# Nanobody recognition of an Enterobacterales DUF1902 protein

The site on this DUF1902 domain-containing protein mixes acidic side chains, exposed strand backbone and hydrophobic helical surface. A binder must cover nonpolar groups while compensating polar ones for the water it displaces.

Target: MGVVITRIEAFVVNVIHDDMWIAECDELGLVTEAKTYDELTEKVWEIAPELYEINGLGDHSEVFRLKFVQEQSSDSRVAL

Starting nanobody: EVQLVESGGGLVQAGGSLRLSCVASGITIGSDTLAWYRQPPGNERDWVATILGSRTRSADSVKGRFTVSRDNAKNTLYLQMNSLEPEDTATYYCWDEDNRIWGQGTLVTVSS

A model of the two together, with the target as the first chain:
């Protein structure tokens, strides 16, 4: 077993619902979309490891965390 | 065979502008998530900008100066670079996220 490195701070993935479910994370250069929230999270996890390496943040031996954040206001709340 | 080919790089004075092109062949890029990355000499690749549909995101270092766009009729991704600085010197690569394909790169050198 190799050494597993865990990044201390999670990357913030901003989630927006605007006809589609949209995920954005500038630290990873991540922008993606899906028809459902579940599909969105699956796509984020499919592409995030590659983006992590592409952006020089680490390699496959590392564990990183994602924090999915969606803001809702009292006048425009979005159901999941 | 699927290829992305960048062009439009060159030597430019600080404060100048360049427009990079990335032409795809073997695929239609219409709805793909597309991005520009750059690799400064001796450094890691840095994300520059991404386009998905009409939505674009850019790195803070280029925000307001660089604009990513695409022309689906020409199967081409663009990067309009304005107010260039010596720190923008790098090899610029286009990337198709859906197909996970890189272009070969085009060198941009910004002289002071």
């Amino acid at each position: 077993m190799g050494v597993v490195i865990t990044r201390i701070e999670a990357f913030v993935v901003n989630v927006i619902h605007d006809d589609m479910w949209i995920a954005e994370c500038d630290e990873l250069g991540l922008v993606t979309e899906a028809k459902t929230y579940d599909e969105l999270t699956e796509k984020v996890w499919e592409i995030a490891p590659e983006l992590y390496e592409i952006n020089g943040l680490g390699d496959h031996s590392e564990v990183f965390r994602l924090k999915f954040v969606q803001e809702q206001s009292s006048d425009s709340r979005v159901a999941l | 065979e699927v290829q992305l080919v960048e062009s439009g790089g060159g030597l430019v004075q600080a404060g100048g502008s360049l427009r990079l092109s990335c032409v795809a062949s073997g695929i239609t890029i219409g709805s793909d998530t597309l991005a520009w990355y750059r690799q400064p000499p001796g450094n890691e690749r840095d994300w520059v900008a991404t386009i998905l549909g009409s939505r674009t995101r850019s790195a803070d270092s280029v925000k307001g100066r660089f604009t990513v766009s695409r022309d689906n009729a020409k199967n081409t991704l663009y990067l309009q670079m304005n107010s260039l600085e010596p720190e923008d010197t790098a090899t610029y690569y286009c990337w198709d996220e859906d197909n996970r394909i890189w272009g070969q790169g085009t060198l941009v050198t910004v002289s002071s």

All structures and binding outcomes here are predictions, unsupported by measurements. Numbering is sequential along each chain, not by an antibody scheme, and residues belong to the binder unless marked as the target's. Each trial modifies the parent, the best design so far.

Initially, CDR2 faces the target's strands, CDR3 meets its helical surface, and framework residues Y37 and W102 rest against target I54.

## The charged contacts of CDR2 and CDR3

With R55N+R57K+R100W installed, the nanobody is predicted to be an inferior binder. Position 55 loses its salt bridges to target D18 and E24, and K57 pairs with target E24 but no longer D26. W100 lies along the helix without arginine's bridge to target E50 or hydrogen bond to the target E46 backbone. Poorer charge pairing is a likely cause.

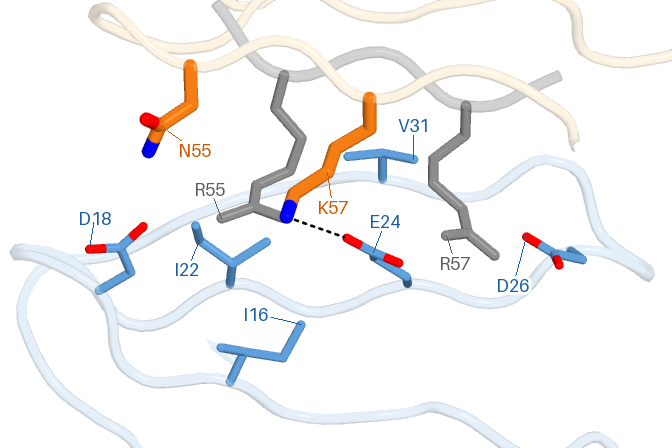
R57K and R55N near target D18, E24 and D26, with old side chains gray, new ones orange and target residues blue. Each close-up shows one of several predicted models, with close polar atoms joined by dashes; some don't hold up in repeat predictions, and the text doesn't count them.

Following T33V+R57K+R100G, the nanobody is expected to bind more weakly. K57 keeps both salt bridges this time, and V33, like threonine, only grazes target V31. G100 gives up the contacts with target E46 and E50, the most plausible cost, although W47 also loses a backbone hydrogen bond to target N55.

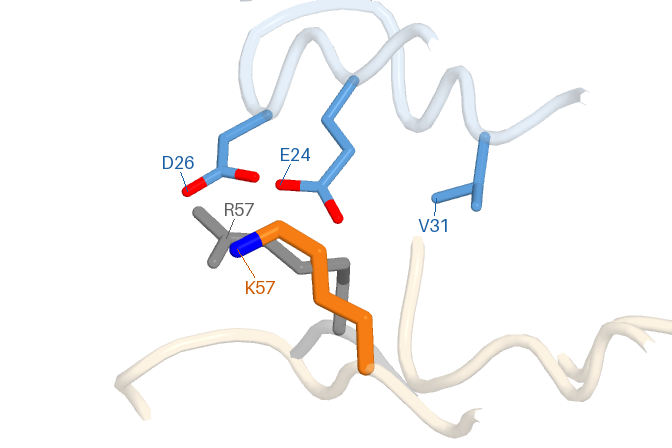
R57K beside target E24, D26 and V31.

If L52I+S58T+E97G goes ahead, the parent is predicted to remain the better binder. I52 covers target V31, T32 and E33 as leucine does, while T58 loses a marginal contact with target D26. G97 leaves target I47 largely uncovered, which, along with glycine's flexibility, may explain the decline.

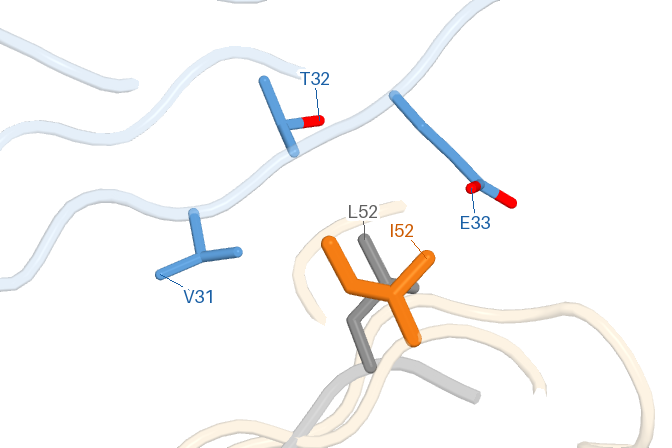
L52I against target V31, T32 and E33.

For this binder, R57H+E97L+R100N greatly hinders predicted binding. No reliable complex emerges, so the new contacts are unknown. The replaced arginines pair with target E24, D26 and E50, and neither asparagine nor a mostly neutral histidine is likely to substitute. The effect of L97 cannot be separated out.

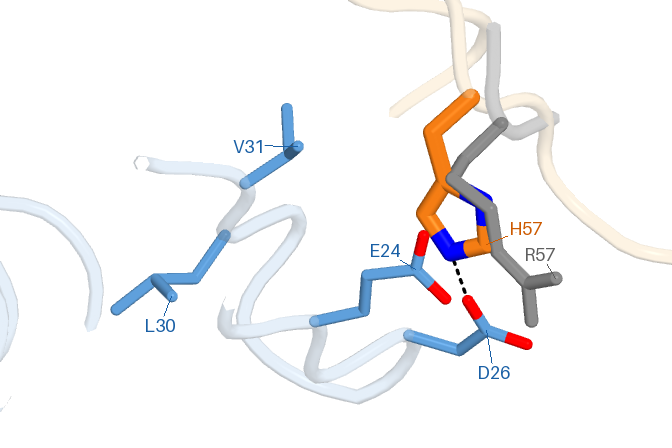
R57H near target E24, D26 and V31.

As a result of T33V+L52M+R57G+W95V, much of the computed affinity is lost. The binder cannot be placed with confidence. In the parent, R57 bridges to target E24 and D26, and W95 covers target E50 and I54, so shrinking both may undermine the strand and helix contacts together.

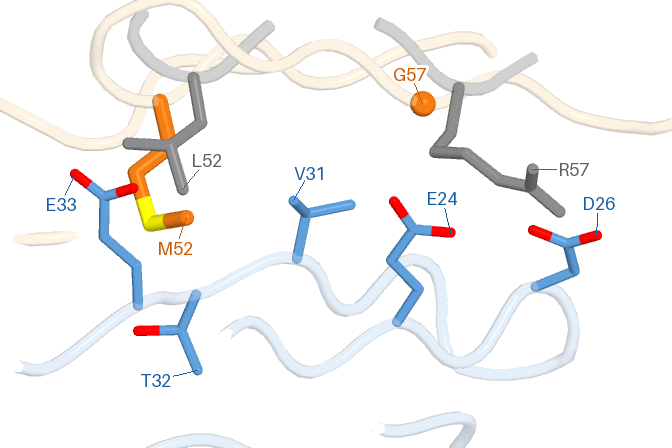
L52M and R57G near target E24, D26, V31 and E33.

## The strand backbone and adjoining helix

T28D+T33S+E97L is a large predicted improvement and becomes the parent. S33 hydrogen-bonds to the backbone of target V31, a residue that threonine only brushes. L97 retains the contact with target I47 while removing a negative charge from a hydrophobic spot on an acidic helix. Both plausibly contribute, whereas D28 makes no lasting contact. Elsewhere, T50 gains a hydrogen bond to the target G29 backbone, and Y37 replaces W47 in bonding to target N55.

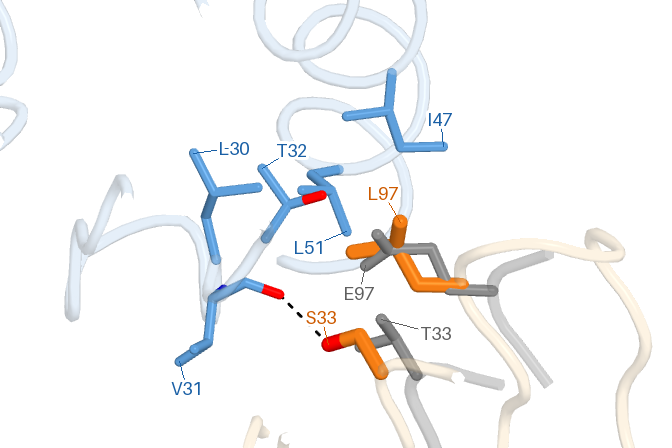
E97L and T33S with target V31, I47 and L51.

With S58Y+L97V+R100S installed, the modelled binder is inferior. The shorter V97 scarcely reaches target I47. S100 hydrogen-bonds to target E50 but loses the salt bridge, along with the contacts to target E46 and I47. Position 58 stays marginal, so reduced helix coverage is the likelier explanation.

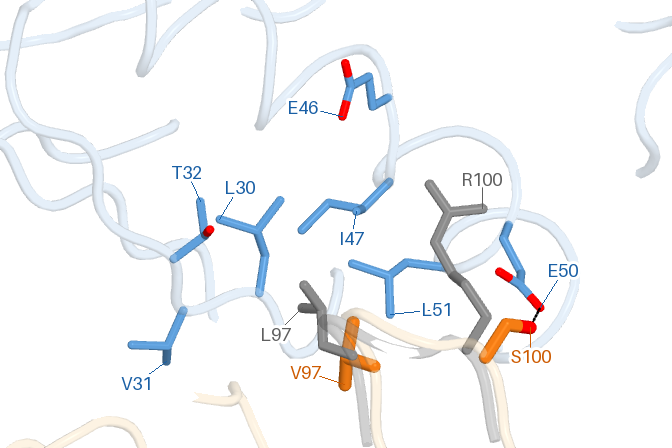
R100S and L97V near target E46, I47 and E50.

Following T50S+R57K+L97A, predicted binding is far weaker, with no dependable bound arrangement. Serine lacks the methyl group of T50, which sits against target V31, and alanine has little reach toward target I47. Lysine keeps the charge facing target E24 and D26 but offers fewer hydrogen-bonding directions. These losses may add up.

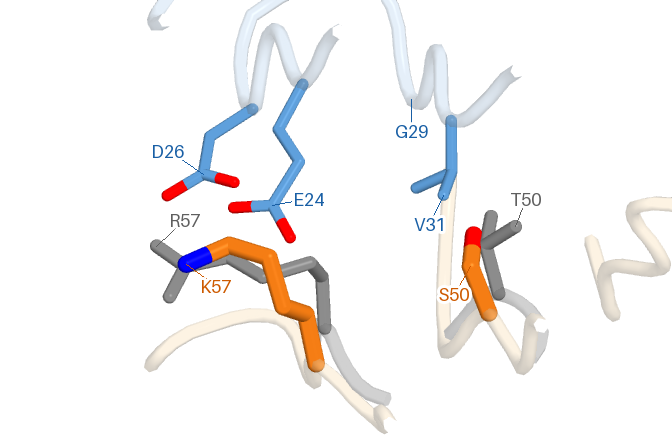
R57K and T50S near target E24, D26, G29 and V31.

If T50I+W95M+D98Y goes ahead, the parent is expected to stay the stronger binder. I50 touches target G29 and V31 but has no hydroxyl for the backbone hydrogen bond. M95 only skims target I54, where tryptophan covers both target E50 and I54. Y98 exchanges a salt bridge with target K43 for packing. Any of these could contribute.

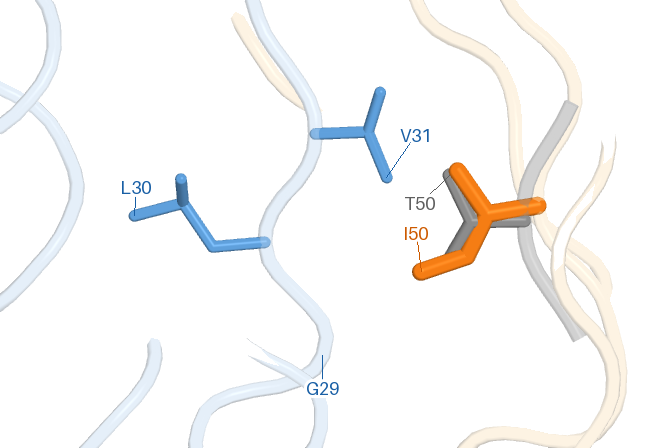
T50I beside target G29, L30 and V31.

## The interface rim

For this binder, T56I+S58Y+N99T helps predicted binding, and all three changes are carried forward. Positions 56 and 99 make no sustained target contact before or after, and Y58, like serine, merely grazes target D26. W95 gains a contact with target I47, but the changed residues' own contacts do not explain the improvement.

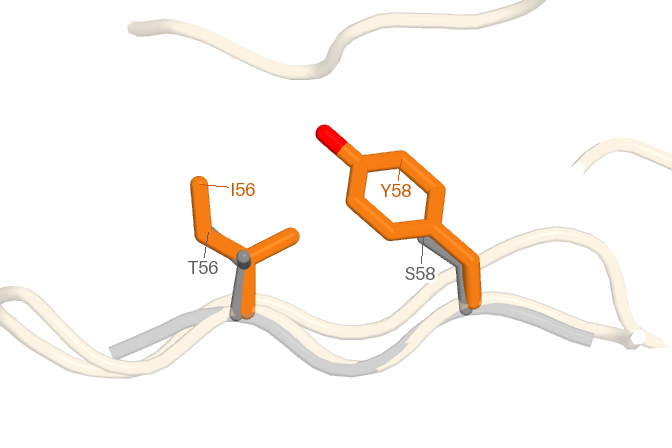
S58Y and T56I, with no target residue close enough to draw.

As a result of I29L+S31K+D98Y, computed affinity is essentially neither gained nor lost, and the parent stays. Positions 29 and 31 remain out of contact. Y98 gives up the salt bridge to target K43 and hydrogen-bonds to target T32, possibly an even exchange of polar interactions.

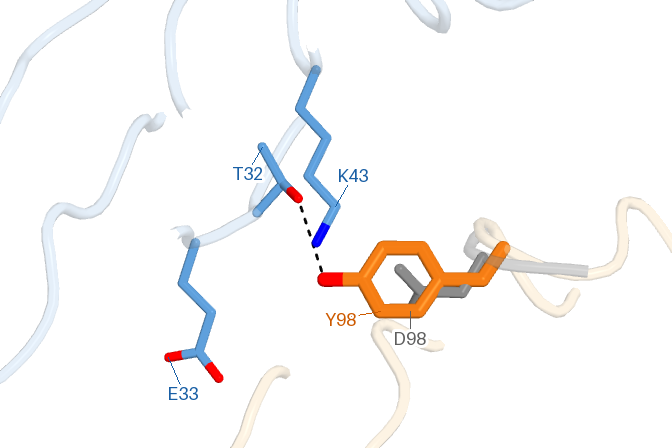
D98Y near target T32, E33 and K43.

D32H+L34I+L52Q+D98Y is a predicted improvement on the target and becomes the parent. Q52 preserves leucine's strand contacts and adds a hydrogen bond to target E33. Y98 again trades its salt bridge for a bond to target T32, but now also lies against target K43 and I47. H32 and I34 have no stable target contact, though they may influence loop shape or overall charge. No single change can be credited.

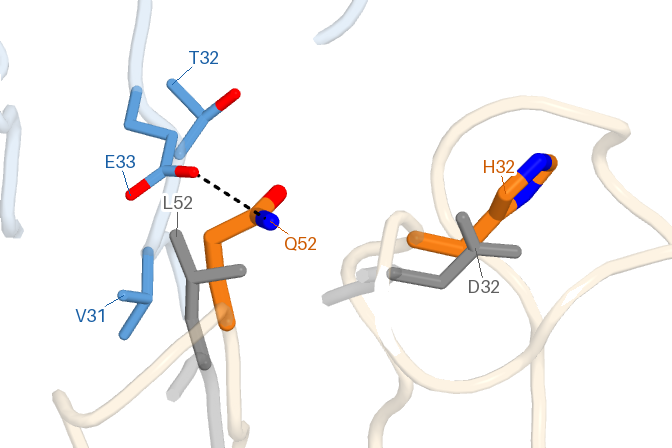
L52Q and D32H near target V31, T32 and E33.

## The surface around target V31 and I47

With S33M+Q52R+Y98F installed, the nanobody is predicted to be far inferior. M33 touches target V31 without serine's backbone hydrogen bond. F98, lacking the hydroxyl that bonds to target T32, disengages, and R100 loses its bond to target E46. A new salt bridge from R52 to target E33 apparently cannot compensate.

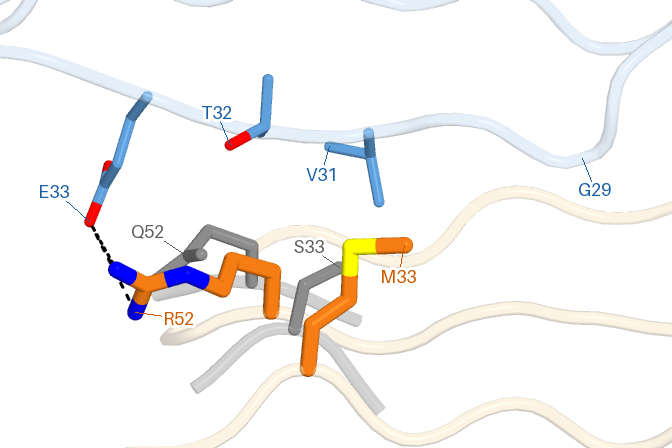
Q52R and S33M beside target V31, T32 and E33.

Following S33M+Q52K+L97M, the modelled nanobody binds much more weakly. M33 reaches target L30, I47 and L51, and M97 adds contact with target E50. However, positions 33, 52, 98 and 100 lose their hydrogen bonds to target V31, E33, T32 and E46, respectively. The extra nonpolar contact seems to come at the expense of the polar fit.

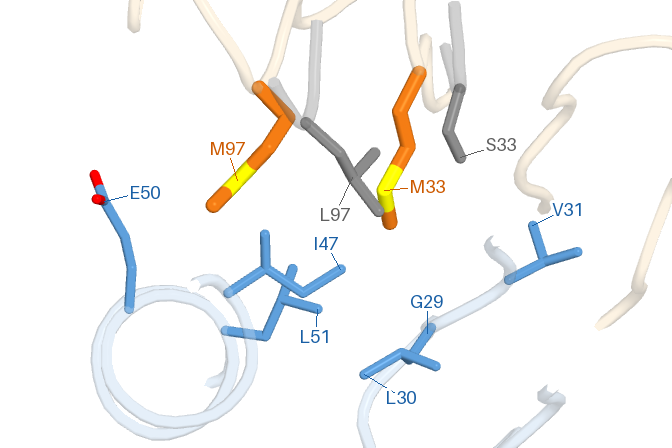
L97M and S33M among target L30, V31, I47, E50 and L51.

If Q52L+Y58S+L97Q+Y98D goes ahead, the parent keeps the predicted advantage. L52 cannot hydrogen-bond to target E33, and position 58 remains peripheral. The polar Q97 contacts target I47 but no longer L51, while D98 loses tyrosine's contacts without recovering the bridge to target K43. W95 and R100 also shed helix contacts, suggesting a less well seated CDR3.

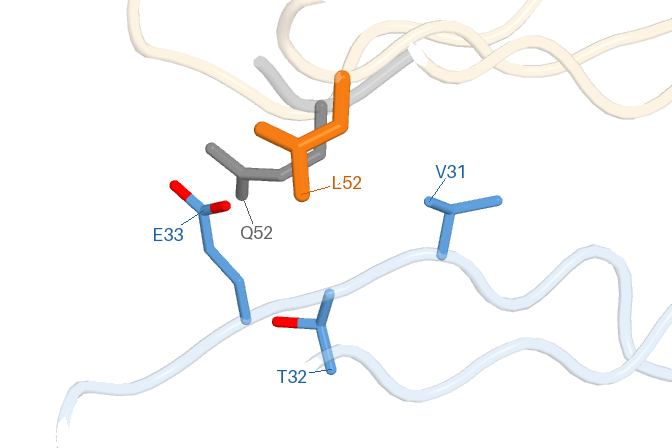
Q52L against target V31, T32 and E33.

For this binder, T50S+R55G+R57S+Y98R severely hinders computed binding, leaving its position on the target unresolved. The parent's R55 and R57 pair with target E24 and D26 and rest against target I22 and V31. Glycine and serine offer neither the charge nor the reach. R98 may also be repelled by target K43.

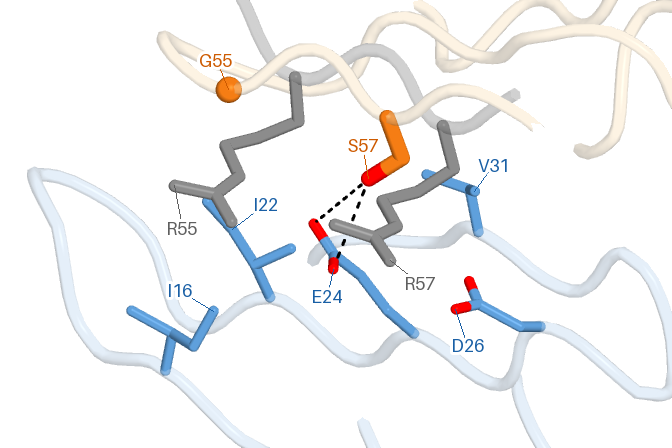
R57S and R55G near target I22, E24, D26 and V31.

As a result of S33R+T50Q+L97F, predicted affinity falls sharply, and no trustworthy complex is obtained. All three side chains grow. Arginine and glutamine replace the short hydroxyl residues that bond to the backbone of target V31 and G29, while phenylalanine replaces the leucine beside target I47 and L51. Crowding is a reasonable inference.

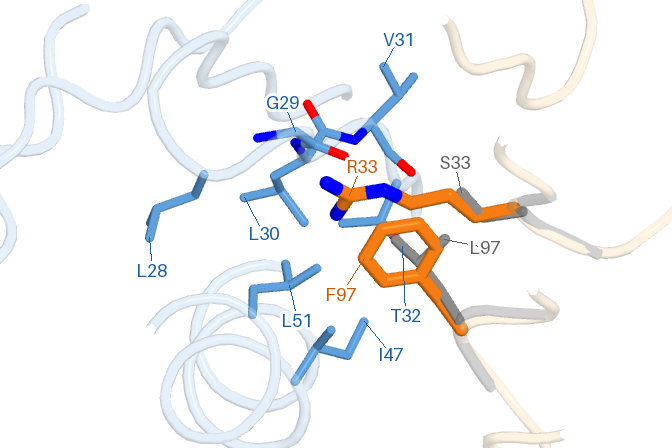
L97F and S33R laid onto the parent's pose, near target G29, V31, I47 and L51.

G30S+S31L+Q52L is a probable wash in predicted binding and is not kept. Positions 30 and 31 stay clear of the target. L52 retains the strand packing without the hydrogen bond to target E33, suggesting that this bond is dispensable. New contacts from R55 to target I16 and D18, and from L97 to target L30, may offset its loss.

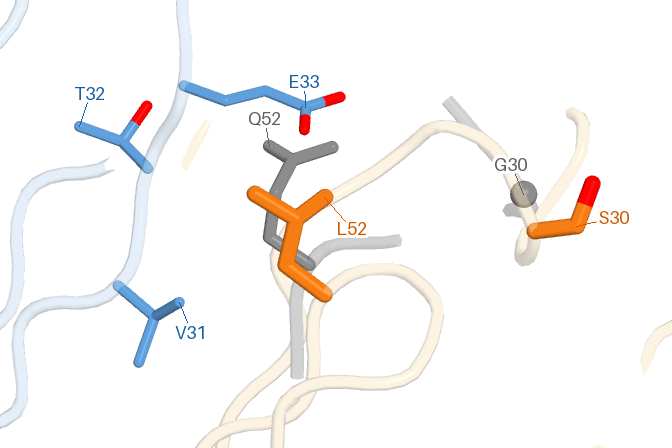
Q52L and G30S with target V31, T32 and E33.

## The whole interface

The best design carries T28D+D32H+T33S+L34I+L52Q+T56I+S58Y+E97L+D98Y+N99T. It is predicted to bind far better than the starting nanobody, through a confidently modelled interface.

Final nanobody: EVQLVESGGGLVQAGGSLRLSCVASGIDIGSHSIAWYRQPPGNERDWVATIQGSRIRYADSVKGRFTVSRDNAKNTLYLQMNSLEPEDTATYYCWDLYTRIWGQGTLVTVSS

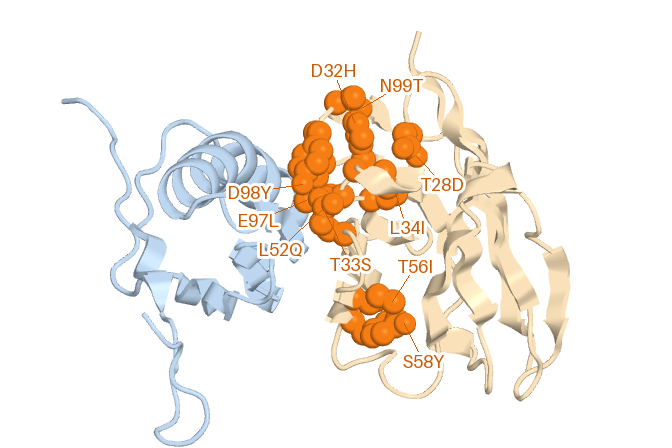
The final complex, with the target pale blue, the binder pale orange and side chains that differ from the start as orange spheres.

Because the changes come in groups, preferences at single positions are inferred. Along the strands, the predictions favor small hydroxyl residues, S33 and T50, that bond to the backbone of target V31 and G29. They also favor arginines at 55 and 57 opposite target E24 and D26. Position 52 accommodates glutamine or leucine.

On the helix, they favor leucine at 97 against target I47 and L51, a broad aromatic W95 over target E50, L51 and I54, and R100 paired with target E50. Y98 links strand and helix through its hydroxyl and ring, although its benefit is not isolated. Framework aromatics Y37, W47 and W102 complete the interface but are not varied.

The predictions disfavor combinations that remove the interface arginines, enlarge positions 33 or 50, or shrink positions 95 or 97. Overall, they favor nonpolar coverage of the helix that leaves the backbone hydrogen bonds and arginine salt bridges intact.